The site on this YlxR domain-containing protein posed a mixed chemical problem: a helix with greasy side chains set among charged ones, beside a polar, basic loop. A binder had to cover the grease without leaving nearby charges stripped of water and unpaired.

The target sequence was: MPQKRTPIRTCVGCGAERAKRELVRIVRTPEGTVVADATGKRSGRGAYLDPSPDCLDKGLAGGKLDHALDLQTPIAEEDRARLEEDVRRLAEERKKVLEIRR

The starting 87-residue minibinder was: GPIKEILKIARSYLADVNREVRANGLSRSAKRIFLMFELEMAMEENDSVQKLFERAAKEWAKENGIKEVTEETNNQFWIALMDEVMQ

All structures here were modelled, and each effect on binding came from a calculation rather than an experiment. Initially, binder L26, F34 and F37 lay against the target helix spanning E93 to R101, while binder M36, E40, N75, W78 and I79 surrounded target loop residue K41. Each design was built on the reference, the best design up to that point, and compared with it.

E72D with I79L left the binder's predicted hold tighter than at the start. In binder helix 4, the shorter D72 kept the hydrogen bond to target S43, while L79 reached target T39 as well as K41. Leucine's different branching may have fitted the loop better, though neither substitution was tested alone. This design became the reference.

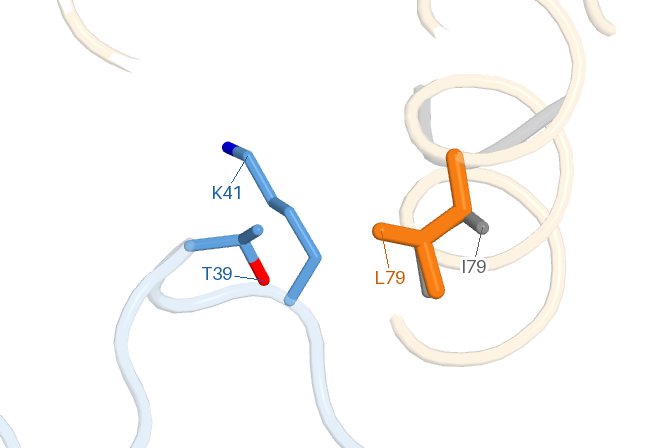
I79L beside target T39 and K41, with the old side chain gray, the new one orange and target residues blue. These views use one predicted model apiece and draw its polar contacts as dashes; the text counts only contacts that most of the models share.

Engineered into the reference, E38R and E44N greatly loosened modelled binding, and the binder could not be placed reliably. In helix 2, E38 had formed a salt bridge with target R101, and E44 with target R21. Reversing one charge and removing the other probably suited this basic surface poorly.

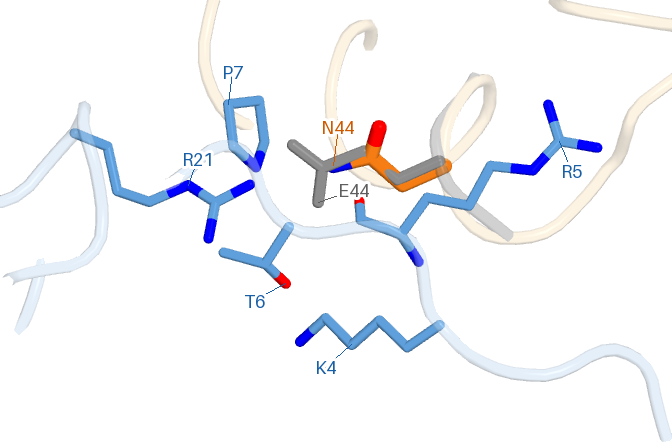
E44N laid onto the earlier pose, near target R5, P7 and R21.

With L26F and M41I, predicted binding weakened. F26, in the loop before binder helix 2, added target V97 to leucine's contacts with K96 and I100, but I41 lost target R21 and kept only R101. Binder S29 also lost its hydrogen bond to target E93, and binder F34 its contact with R101, suggesting a disturbed fit.

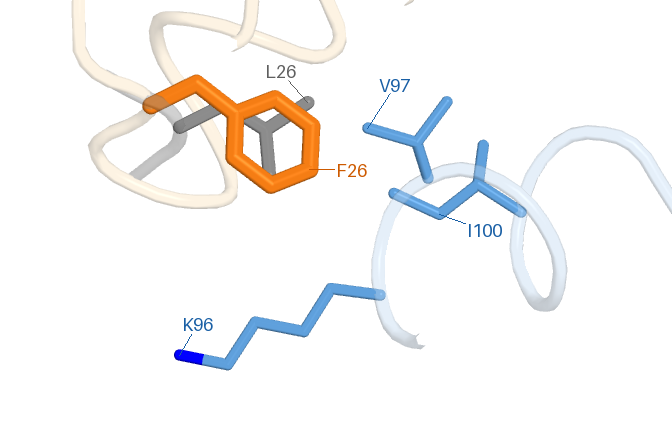
L26F beside target K96, V97 and I100.

Adding E20D and E40Q was expected to make binding much weaker, and no dependable pose emerged. Binder E20, in helix 1, had rested against target I100, and E40 had paired with target K41. Glutamine can hydrogen-bond but cannot offset lysine's charge, a plausible cost alongside the shortened reach at position 20.

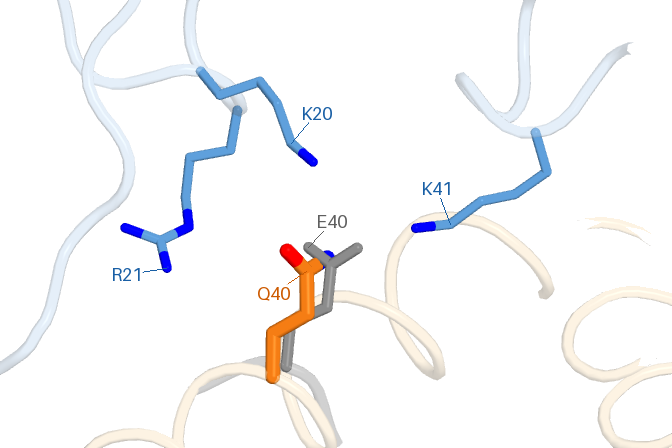
E40Q laid onto the earlier pose, near target K20, R21 and K41.

E20D with L79F left the computed hold far looser. D20 still met target I100, and F79 still met T39 and K41; binder I33 gained target T39 while binder M41 lost R21. These modest shifts did not explain so large a drop.

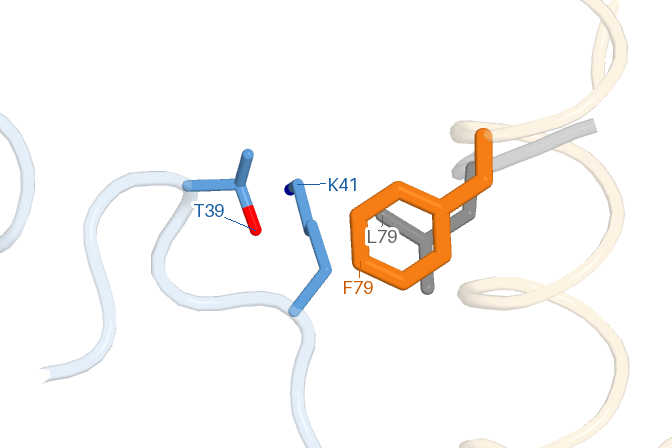
L79F beside target T39 and K41.

Introducing L26N and F37D sharply loosened predicted binding and left the arrangement uncertain. Binder L26 had covered target K96 and I100, and F37 had covered R21, V97 and L98. Small polar replacements probably could not shield those greasy surfaces, and aspartate is costly to bury.

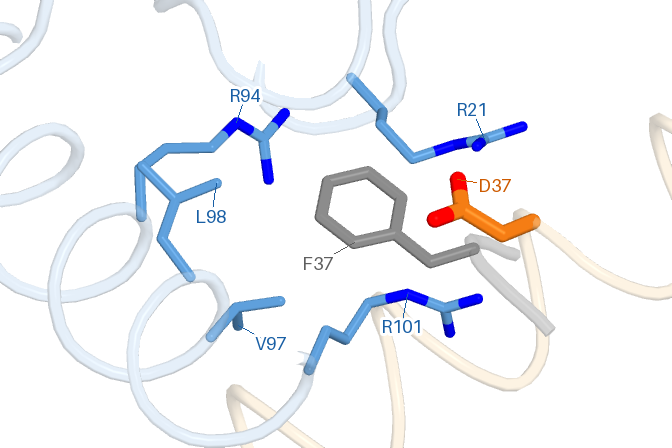
F37D with target R21, R94, V97, L98 and R101.

With L26F and L79E, modelled binding weakened greatly, and the complex was unresolved. Glutamate near target K41 might look attractive, but binder L79 had offered nonpolar contact to T39 and K41, which a charged group may have spoiled. L26F, present in an earlier weakened design, could also have contributed.

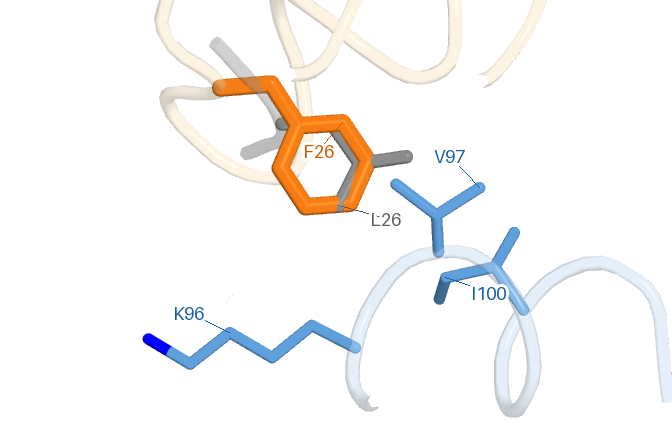
L26F with target K96, V97 and I100.

Adding M41Q and W78F was predicted to make binding tighter. Binder Q41 exchanged methionine's contacts with target R21 and R101 for a hydrogen bond to R101, a natural partner for an amide oxygen. The smaller F78 stayed against target K41, and binder F37 gained contact with R101 as E38 lost some. Either substitution could have helped, and both entered the reference.

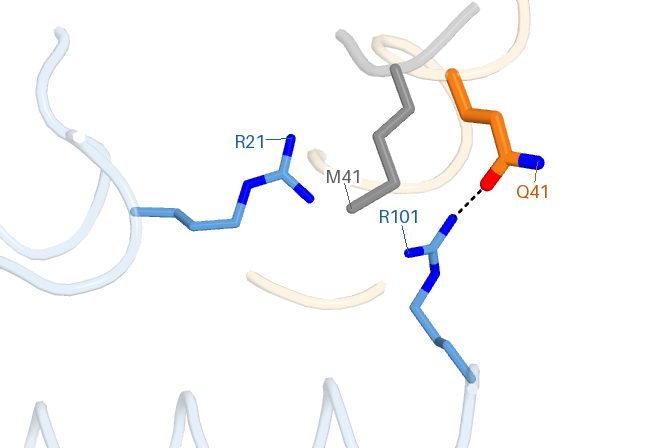
M41Q beside target R21 and R101.

L26R with D72H left the expected hold far looser, without a trustworthy pose. Arginine put positive charge where binder L26 had met target K96 and I100, inviting repulsion from the lysine. Histidine replaced the compact acid that had hydrogen-bonded to target S43.

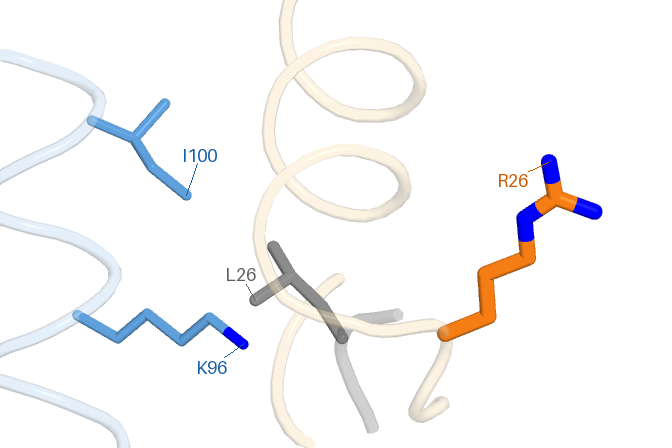
L26R laid onto the earlier pose, near target K96 and I100.

Built into the reference, S27N and D72E roughly preserved predicted binding. Binder N27 kept the loop's hydrogen bond to target E93, E72 kept the one to S43, and binder I33 gained target V97. Both positions seemed to tolerate a longer polar partner, but the reference stayed unchanged.

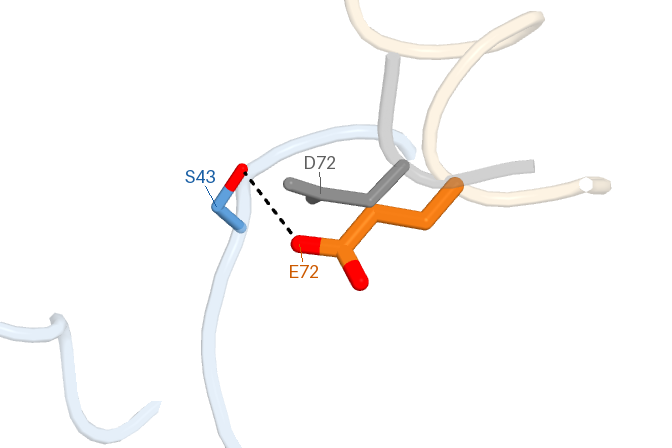
D72E beside target S43.

With L26K and R32Y, computed binding weakened sharply. K26 still lay against target K96 and I100, Y32 firmed up a faint contact with T39, and binder I33 reached V97. However, binder N24 lost its backbone-mediated hydrogen bond to K96, and binder A30 lost E93. Neighbouring lysines may have unsettled this edge.

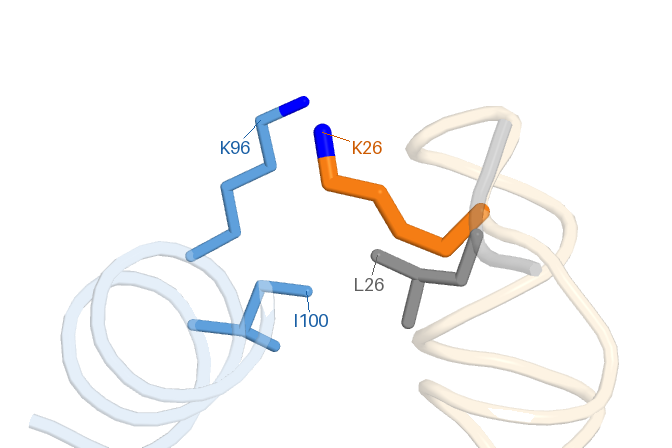
L26K beside target K96 and I100.

Adding S27H and S29H was expected to make binding weaker. Both binder serines had hydrogen-bonded to target E93, whereas H27 only grazed it and H29 found no lasting partner. Binder N24 also lost its bond to target K96. The rings were probably too bulky to reproduce the serines' geometry.

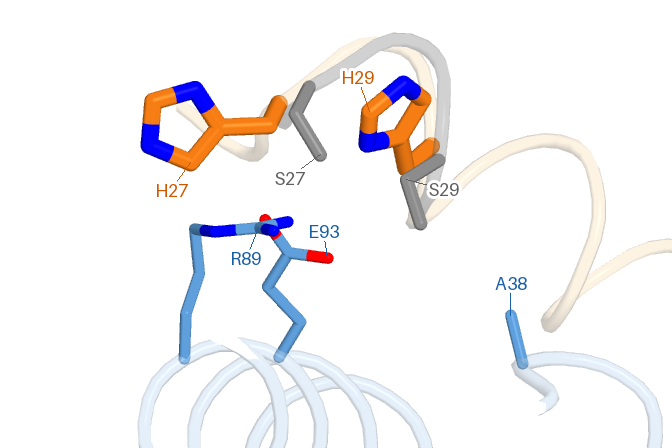
S29H and S27H with target A38, R89 and E93.

E20L with N24L left the modelled hold much looser. Both helix 1 leucines touched target I100, and binder I33 gained V97, but the hydrogen bond from position 24 to target K96 vanished, as did binder L26's contact with K96. Extra grease apparently could not replace the polar arrangement here.

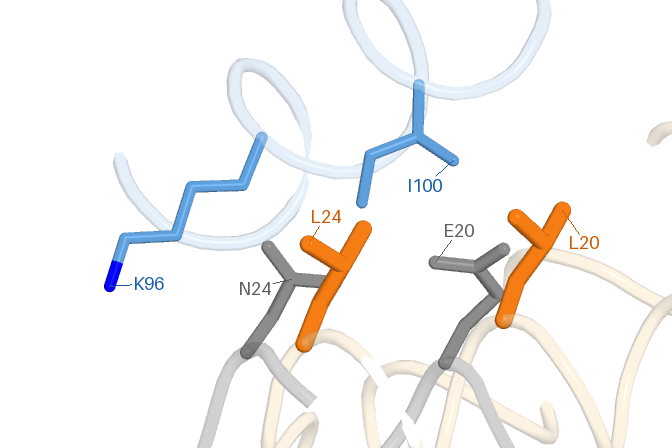
N24L and E20L beside target K96 and I100.

Placed in the reference, N24R and N75W greatly loosened predicted binding, leaving the binder's position in doubt. Binder N24 had met target K96 and I100, and N75 had lain against target K41. Arginine may have repelled K96, and tryptophan may have crowded the target loop.

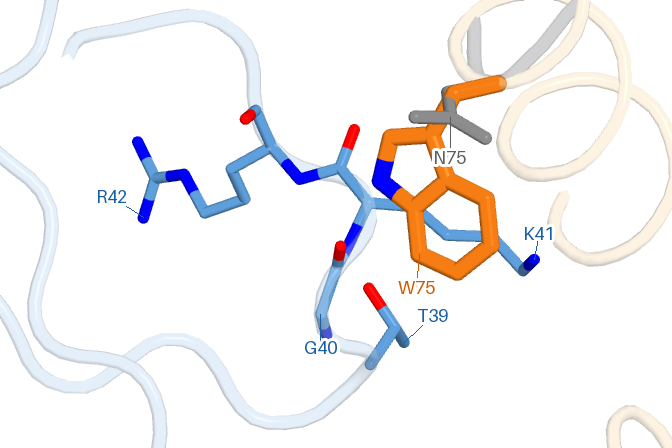
N75W laid onto the earlier pose, near target T39, G40, K41 and R42.

With G1S and D16G, predicted binding improved. Neither the binder's first residue nor position 16 in helix 1 touched the target steadily, before or after, so the contacts offered no explanation. Glycine usually destabilizes helices, which makes this a poor basis for a general rule. Both substitutions joined the reference.

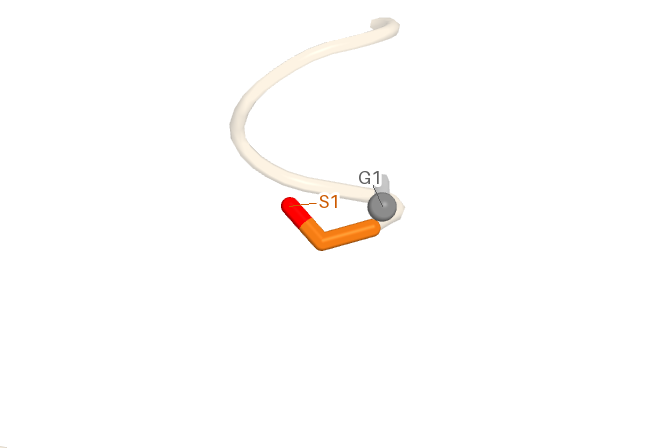
G1S, with no target residue close enough to be drawn.

Adding F37Q and E40Q was expected to make binding far weaker, and the model settled on no reliable complex. Binder F37 had spanned target R94, V97, L98 and R101, with a backbone-mediated hydrogen bond to R101. As in earlier designs, losing that ring or the salt bridge from binder E40 to target K41 was a plausible cause.

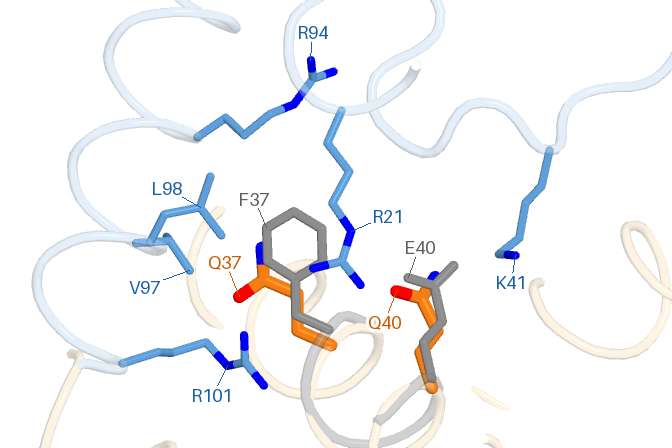
F37Q and E40Q laid onto the earlier pose, near target R21, K41, R94, V97, L98 and R101.

F34L with N75D left the computed hold far looser and the pose uncertain. Binder F34 had covered target V97, I100 and R101, perhaps too broad a patch for leucine. D75 offered charge near target K41 where neutral asparagine had sat, but the pair's outcome could not reveal its separate effect.

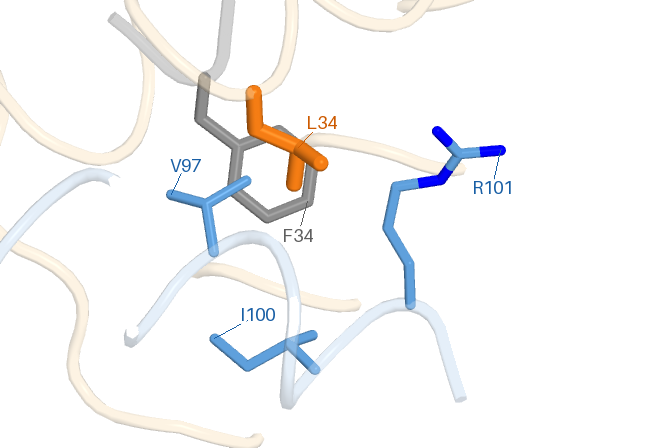
F34L with target V97, I100 and R101.

Engineered into the reference, E40Y and D72Y greatly loosened modelled binding, with no credible placement. The acids that had engaged target K41 and S43 both became large neutral rings, probably sacrificing charge pairing and crowding the loop.

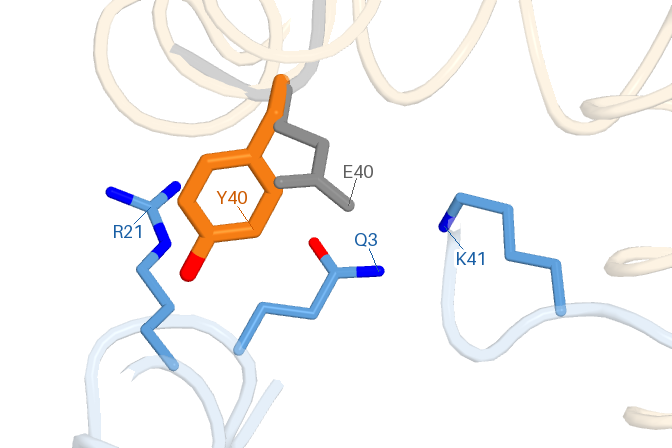
E40Y laid onto the earlier pose, near target Q3, R21 and K41.

With F34V and E54K, predicted binding weakened. Binder V34 kept target V97 but lost I100 and R101, while position 54 in helix 3 remained without steady target contact. Binder Q41 lost its bond to R101 and F37 lost R94. New contacts, including a salt bridge from binder E20 to R101, apparently did not compensate for the smaller side chain.

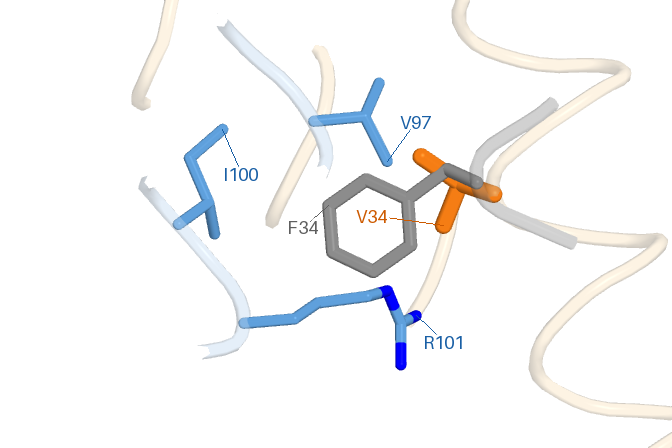
F34V beside target V97, I100 and R101.

The best design overall carried G1S, D16G, M41Q, E72D, W78F and I79L. It was predicted to bind far better than the start, with a confidently modelled interface.

Its sequence was: SPIKEILKIARSYLAGVNREVRANGLSRSAKRIFLMFELEQAMEENDSVQKLFERAAKEWAKENGIKEVTEDTNNQFFLALMDEVMQ

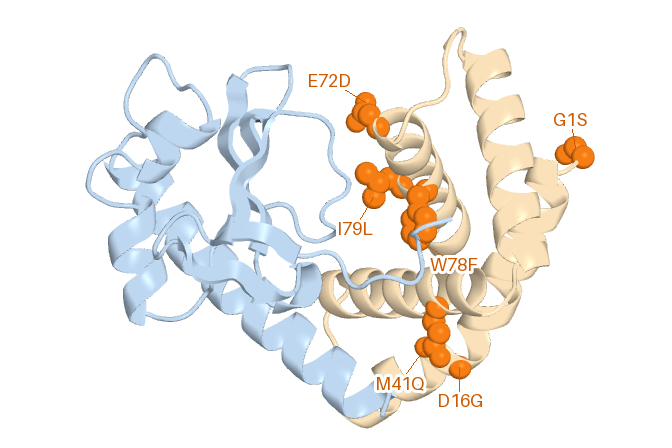
The final complex, with the target pale blue, the binder pale orange and side chains differing from the start as orange spheres.

Because substitutions came in pairs, the preferences at single positions remained inferences. Against the target helix, the predictions favored phenylalanines at binder 34 and 37 and leucine at 26, together covering V97, L98 and I100. Around these, they favored binder E20 and N24 near target I100 and K96, compact hydrogen-bonding residues at binder 27 and 29 for target E93, and binder E38 and Q41 for target R101.

At the target loop, they favored an acid at binder 40 to pair with K41, with binder M36, N75, F78 and L79 around that lysine, and either acid at binder 72 for S43. They disfavored shrinking the helix 2 phenylalanines or making them polar, removing the acids facing basic residues, placing positive charge near target K96 or R101, and putting bulky rings where small polar side chains had fitted.